# A nanobody against a DUF4258 domain-containing protein

The target is a bacterial DUF4258 domain-containing protein: MTRIIYTVHAKERMAVRGITDQMVHEALEVPDERGIGYGSRTLAYRRFAQGRIKVVYVEEKEQIVVITVMWED

The starting nanobody, numbered sequentially along its chain: EVQLQASGGGLVQPGGSLRLSCAASGIVSSILDMSWYRQAPGKQREVVATISDSGRTNYQDSVEGRFTISRDMAKNTVYLQMNSLKPEDTAVYFCNAFLRSSLLSQYWGQGTQVTVSS

Predicted structure:
């Protein structure tokens, strides 16, 4: 199973925005859509009852590094 | 389970073109998207292009306008048409499939070398 690492920035954004670890895990594991962002970062989107989140991450050989998370619409 | 067979790499001069192919077999009905990644020596693997099951495409900024990702639904095959190739496109290119499943699954094909050199 791929290890998920959060930057300090990502954890701060999650706390402020009310996005839980479980929501990020679900978006990474079962996204509704994926995309490409700045710096060749990967985007994962997932709809929850509260709204749709966007997870910005980098795929590494043995881990995924979550850069930031936000609400989309 | 999904198996991916990538092909089409090679040596080409700057300004040239190549087309990569990635044939998917096995249980392909669950595929959410397929992507091309590349990895140059000493660099991290980076996403180049993605095509979703709805046909939506996304590209890395450095290749947009030069590369086109497409698919043949009947053959379960994804293509990367690479035009106006530059030395910085030199890398091993990998096909990736991401499955829509409650069990997390990514599948990787073997790499195919693309070399852009005079």
């Amino acid at each position: 199973m791929t290890r998920i690492i959060y930057t300090v920035h990502a954890k701060e954004r999650m706390a402020v925005r009310g996005i839980t670890d479980q929501m990020v895990h679900e978006a990474l594991e079962v996204p509704d859509e994926r995309g490409i962002g700045y710096g060749s970062r990967t985007l994962a989107y997932r709809r929850f009852a509260q709204g749709r989140i966007k997870v910005v991450y980098v795929e590494e050989k043995e881990q995924i590094v979550v850069i930031t998370v936000m609400w989309e619409d | 389970e999904v198996q991916l067979q990538a092909s089409g790499g090679g040596l080409v001069q700057p300004g040239g073109s190549l087309r990569l192919s990635c044939a998917a077999s096995g249980i392909v009905s669950s595929i959410l998207d397929m992507s091309w990644y590349r990895q140059a020596p000493g660099k991290q693997r980076e996403v180049v292009a993605t095509i979703s099951d709805s046909g939506r495409t996304n590209y890395q900024d450095s290749v947009e306008g030069r590369f086109t990702i497409s698919r043949d639904m009947a053959k379960n095959t994804v293509y990367l048409q690479m035009n106006s190739l530059k030395p910085e496109d030199t890398a091993v290119y990998f096909c990736n499939a991401f499955l829509r499943s409650s069990l997390l699954s990514q599948y990787w094909g073997q790499g195919t070398q693309v070399t852009v050199s005079s």

All structures and binding outcomes here are computed, not measured.

## The binder's CDR3 and CDR1 loops

Q: R100L changes CDR3 of the starting design, which has no reliable pose from which to read contacts. Which is predicted to bind more tightly, the mutant or the start?

A: The start, which remains the running best. The mutant cannot be placed reliably either, so contacts offer no explanation.

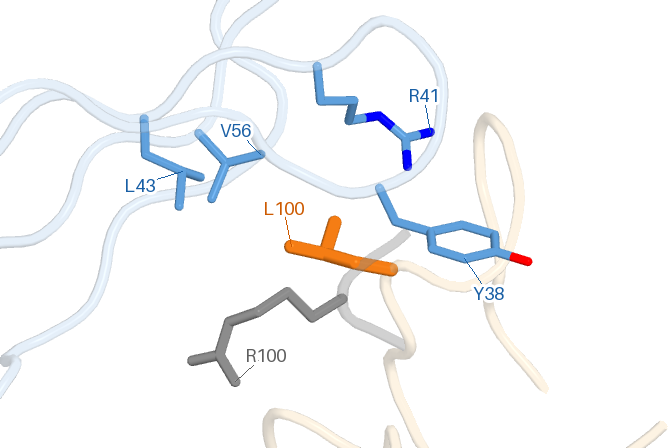
R100L near target Y38, R41, L43 and V56, with the old binder laid onto the new pose (old side chain gray, new orange, target blue). Only one of the repeated predictions is pictured each time, with dashes for its possible hydrogen bonds; only those that persist from model to model count as bonds in the text.

Q: F98M also changes CDR3, where the binder's F98 has no trustworthy contacts. Does it leave predicted binding better or worse?

A: Better, and it becomes the running best. A credible pose emerges, with M98 against target P31 and R34. Flexible methionine may fit there more easily than a rigid ring.

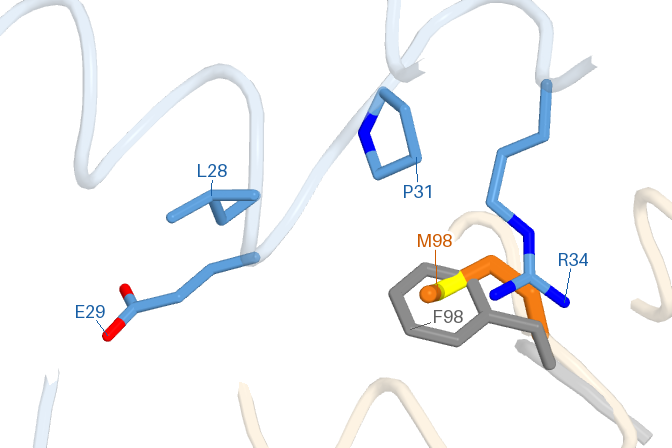
F98M with target L28, E29, P31 and R34.

Q: L32F replaces a CDR1 leucine resting on target P31 and D32. Is predicted binding stronger or weaker?

A: Weaker, so L32 stays. The pose becomes uncertain. Both residues are hydrophobic, which suggests that size and shape matter here.

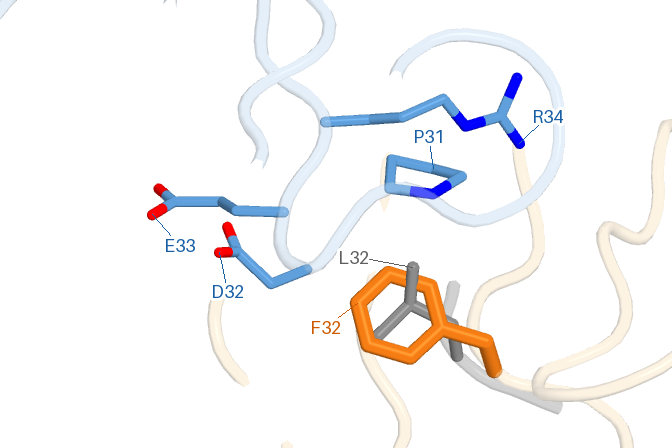
L32F with target P31, D32, E33 and R34.

Q: L103G removes a CDR3 side chain that makes no consistent contact with the target. How does it compare with the running best?

A: It probably matches it in predicted binding, and is not kept. G103 has no lasting contact either. Elsewhere, binder V47 gains a backbone-to-backbone hydrogen bond with target S40, while binder Y37 loses its hydrogen bond to target R34, changes that may offset each other.

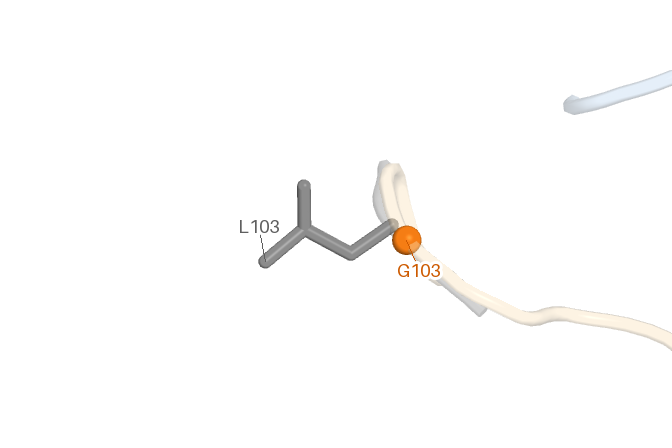
L103G, with no target residue close enough to draw.

## Around target R34

Q: N96D alters a CDR3 asparagine that hydrogen-bonds to target R34. Which should bind more tightly, the mutant or the running best?

A: The running best, by a wide predicted margin. The mutant has no dependable pose. Aspartate looks a natural partner for arginine, but burying a charge is costly, and binder D33 already pairs with this one. A neutral amide may suit the spot better.

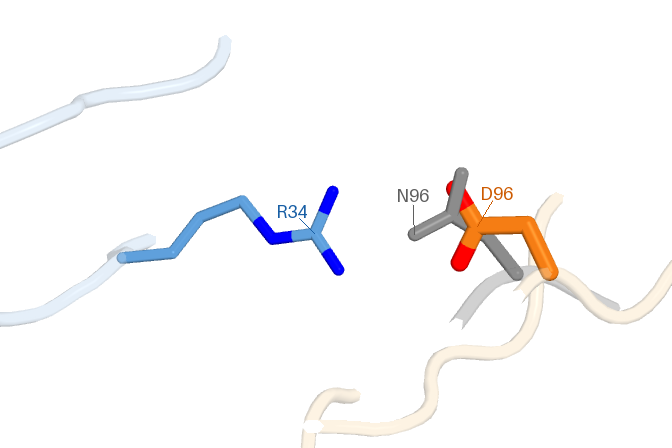
N96D with target R34.

Q: D33Y replaces that CDR1 aspartate, which lies against target R34 and forms a salt bridge with it. Is modelled binding better or worse?

A: Far worse, and D33 stays. The binder can no longer be placed with confidence. Tyrosine removes the charge and adds bulk, and either could be responsible.

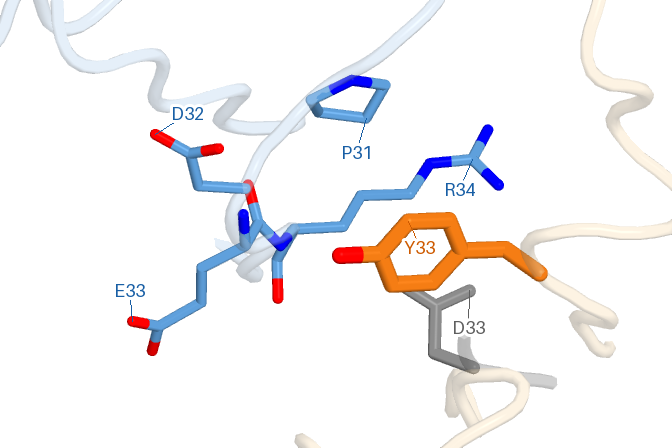
D33Y with target P31, D32, E33 and R34.

## Near target I36, V30 and E59

Q: Y59P+S102N changes two lightly engaged residues: CDR2 Y59 grazes target I36, and CDR3 S102 grazes target V30. Is binding expected to be stronger or weaker?

A: Much weaker in the prediction, and neither mutation is kept. No clear pose remains. Proline could distort the binder's backbone, but the two effects cannot be separated.

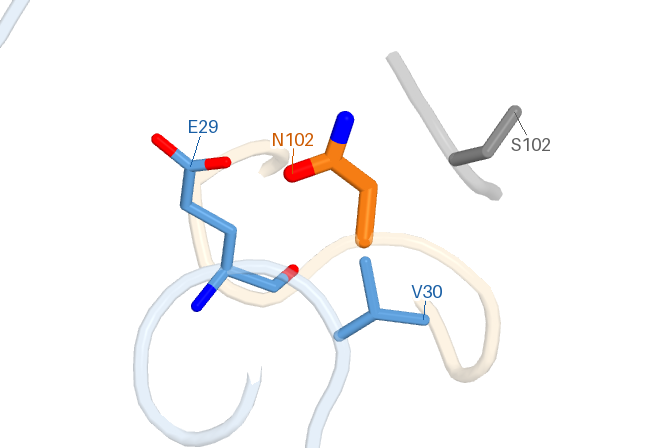
S102N near target E29 and V30, with the mutant laid onto the earlier design's pose.

Q: Q106R lengthens a CDR3 residue that hydrogen-bonds to both target R34 and E59. How does it fare against the running best?

A: It is predicted to underperform, so Q106 stays. R106 hydrogen-bonds to target T42 and keeps packing and a backbone hydrogen bond at E59, but the pose shifts. Binder L32 loses its packing on target D32, while binder D33 loses its packing and Y37 its hydrogen bond at target R34. Neutral glutamine can probably link a base and an acid in a way arginine cannot.

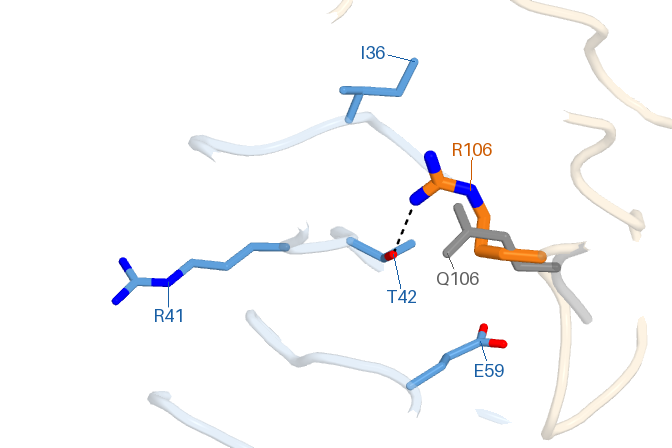
Q106R with target I36, R41, T42 and E59, the old binder laid onto the new pose.

Q: S102R puts a long, charged side chain where the binder's serine only brushes target V30. Which is predicted to bind more tightly, the mutant or the running best?

A: The mutant, which becomes the running best. R102 packs against V30, probably using its long carbon stem. That may outweigh two apparent costs: its charge sits near target R46, and binder Y37 loses its hydrogen bond to target R34.

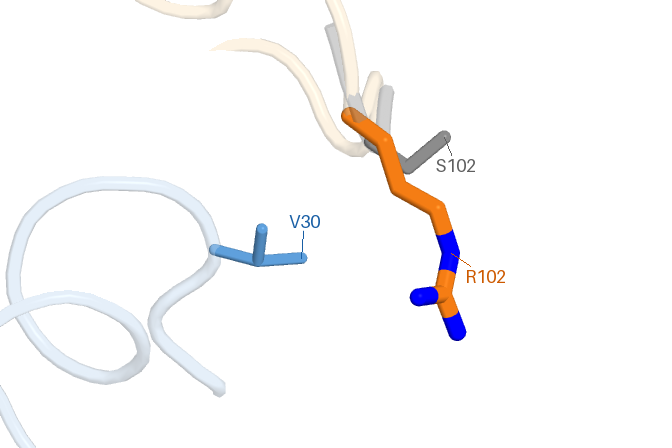
S102R with target V30.

## The patch from target P31 to R34

Q: L32R brings a positive charge to the binder position that sits on target P31 and D32. Does predicted binding get better or worse?

A: Far worse, and the mutation is dropped. The pose is no longer credible. Despite the nearby acid, this position seems to need compact hydrophobic packing, which also fits the phenylalanine result.

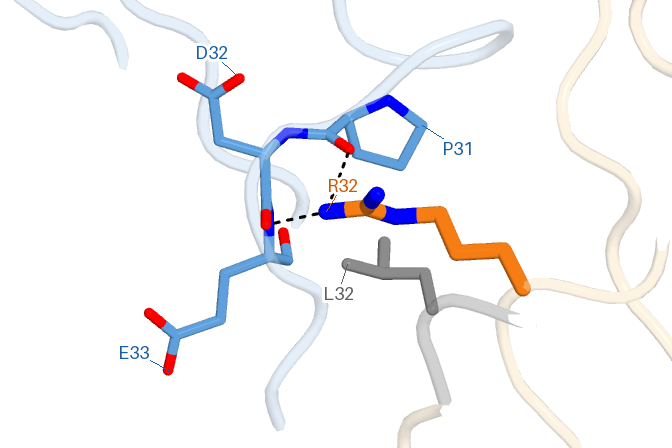
L32R with target P31, D32 and E33.

Q: M98G strips away the binder side chain lying against target P31 and R34. Is modelled binding stronger or weaker?

A: Much weaker, so M98 stays. The mutant finds no convincing pose. Glycine presumably leaves a gap and loosens the backbone. Taken with the original phenylalanine, this suggests that the site needs filling, but by something adaptable.

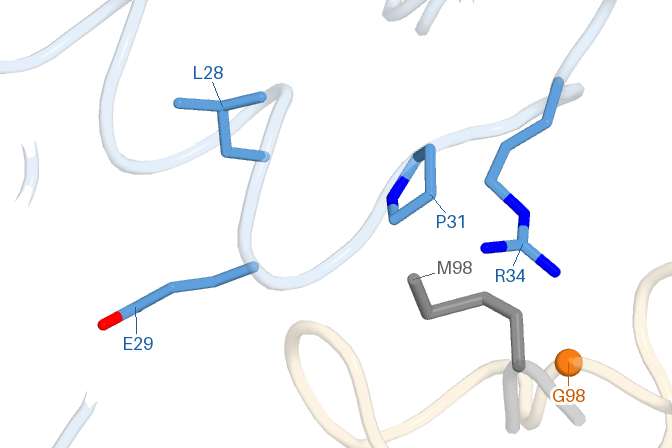
M98G with target L28, E29, P31 and R34.

Q: D33N keeps roughly the shape of the binder's aspartate, which packs and forms a salt bridge with target R34, but removes its charge. How does it compare with the running best?

A: It is predicted to fall far short, and is not kept. The binder adopts a different pose, with N33 only skimming R34. Since both this close match and tyrosine fare badly, the negative charge is probably what matters.

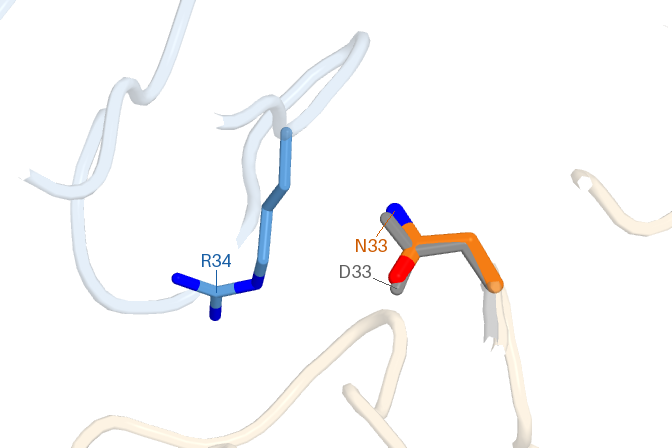
D33N with target R34, the old binder laid onto the new pose.

Q: L32Q+R102N changes the binder's leucine on target P31 and D32, and its arginine that lies on target V30 near R46. Which is expected to bind more tightly, the mutant or the running best?

A: The running best, by a large predicted margin. The mutant's placement is unreliable. Both amides plausibly give up nonpolar packing, though their shares of the loss are unknown.

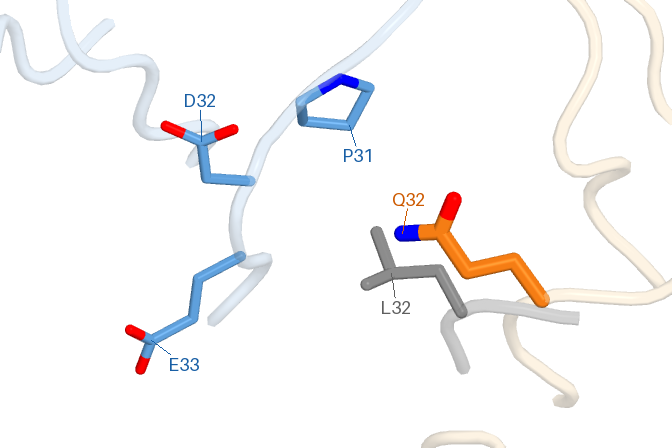
L32Q with target P31, D32 and E33.

Q: L32K+M98Y replaces two binder residues that meet at target P31, with L32 also touching target D32 and M98 touching target R34. Is predicted binding better or worse?

A: Far worse, and both are discarded. No trustworthy pose survives. A charge at 32 and a ring at 98 each echo an earlier, less favored residue, but this mutant isolates neither.

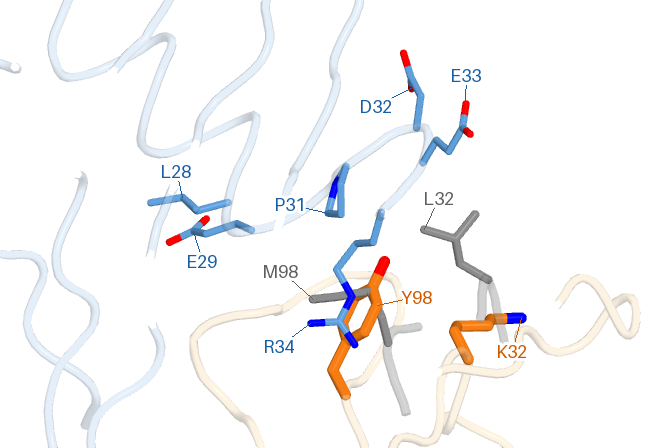
L32K+M98Y with target L28, E29, P31, D32, E33 and R34.

## Beside target E29 and I36

Q: S105R replaces a CDR3 serine that hydrogen-bonds to the backbone of target E29. Is computed binding stronger or weaker?

A: Weaker, so S105 stays. R105 rests against E29, but the hydrogen bond is gone and no salt bridge replaces it. The short hydroxyl probably reaches the backbone in a way the long side chain cannot.

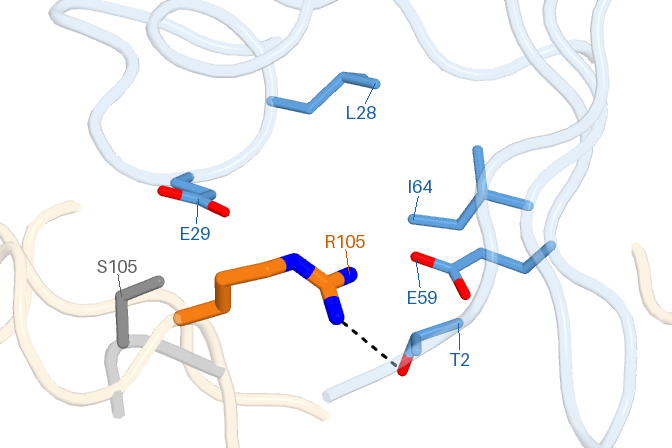
S105R with target T2, L28, E29, E59 and I64.

Q: T50L changes a CDR2 threonine that sits against target I36. How does it measure up to the running best?

A: It is predicted to outperform it, and is carried forward. L50 packs on both I36 and target R34, and binder R56 gains a hydrogen bond to the R34 backbone. The larger nonpolar side chain likely fills the space beside I36 more fully.

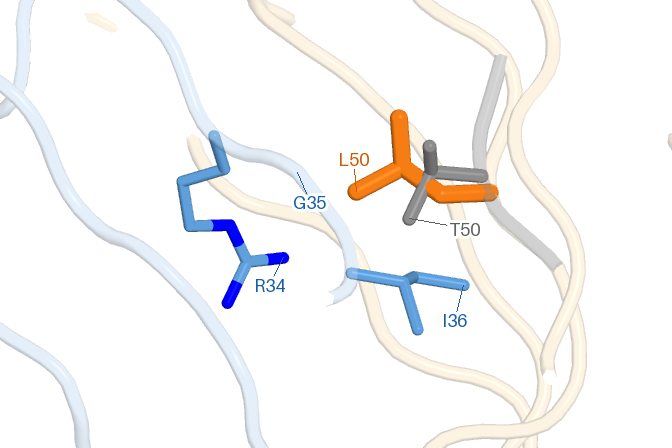
T50L with target R34, G35 and I36.

Q: S35D+L50E introduces acids at CDR1 S35, which just reaches target R34, and at binder L50, which lies on target R34 and I36. Which should bind more tightly, the mutant or the running best?

A: The running best is predicted to bind far more tightly, and stays. The mutant has no settled pose. Crowding acids near binder D33 or putting a charge against hydrophobic I36 could explain this, but neither mutation is tested alone.

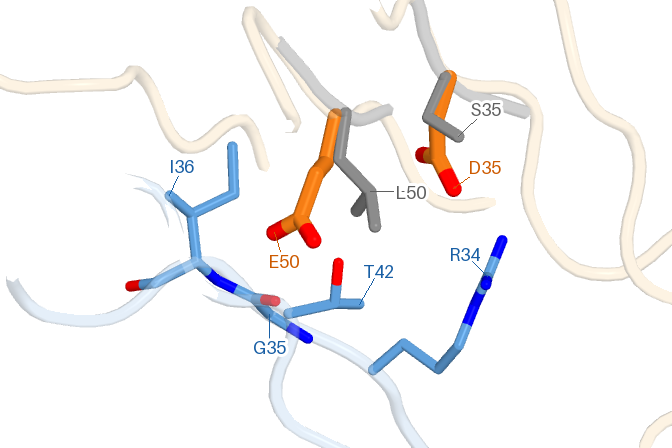
S35D+L50E with target R34, G35, I36 and T42, the mutant laid onto the earlier design's pose.

Q: S101R+L103G changes CDR3, where S101 lightly touches target E29 and V30 and L103 has no persistent contact. Does it leave predicted binding better or worse?

A: Better, and both mutations are kept. R101 still only brushes E29 and V30, while G103 makes a backbone hydrogen bond to E29. Glycine may let the loop approach more closely, and arginine may suit the acidic surroundings. L103G alone made little difference in an earlier design, so neither mutation can take sole credit.

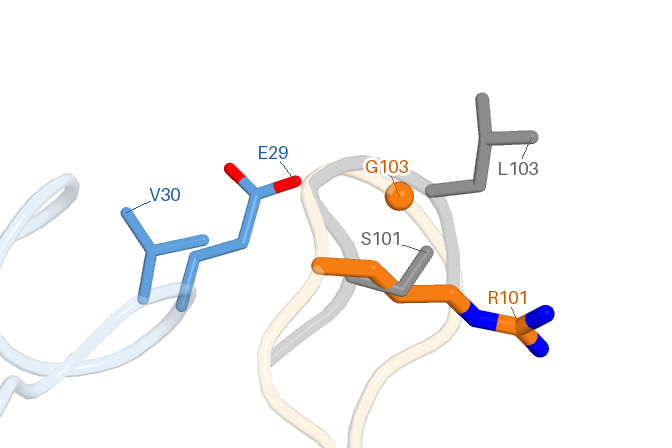
S101R+L103G with target E29 and V30.

## The whole interface

The overall best carries T50L+F98M+S101R+S102R+L103G. It has a confident modelled interface and is predicted to bind far better than the start.

Its sequence is: EVQLQASGGGLVQPGGSLRLSCAASGIVSSILDMSWYRQAPGKQREVVALISDSGRTNYQDSVEGRFTISRDMAKNTVYLQMNSLKPEDTAVYFCNAMLRRRGLSQYWGQGTQVTVSS

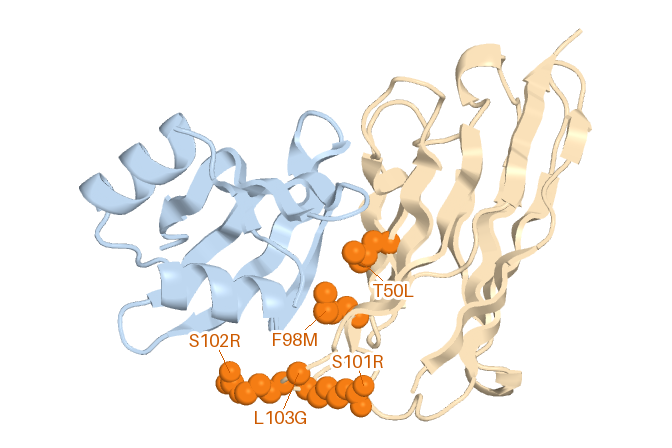
The final complex, with the target pale blue, the binder pale orange and side chains that differ from the start as orange spheres.

The predictions favor a binder built around target R34, with an acid at binder position 33 to form the salt bridge and neutral amides at 96 and 106 to supply hydrogen bonds. Nonpolar side chains surround these: leucine at 32 on target P31 and D32, methionine at 98 on target P31 and R34, and leucine at 50 on target R34 and I36.

At the end of the target's helix, they favor a long side chain at binder 102, where arginine covers target V30 and, in the final model, forms a salt bridge with target E26. Small residues serve target E29, with binder G103 and S105 both hydrogen-bonding to it. Binder R56 pairs with target E33, and the framework adds contacts to target I36, S40, T42 and E59, though no mutant tests these binder residues.

The predictions disfavor removing the charge at binder 33, placing a ring or a charge at 32, and either emptying 98 or filling it with a rigid ring. They also caution against adding a charge merely because its opposite lies nearby: at binder 96, 105 and 106, the neutral hydrogen-bonding residue is favored each time.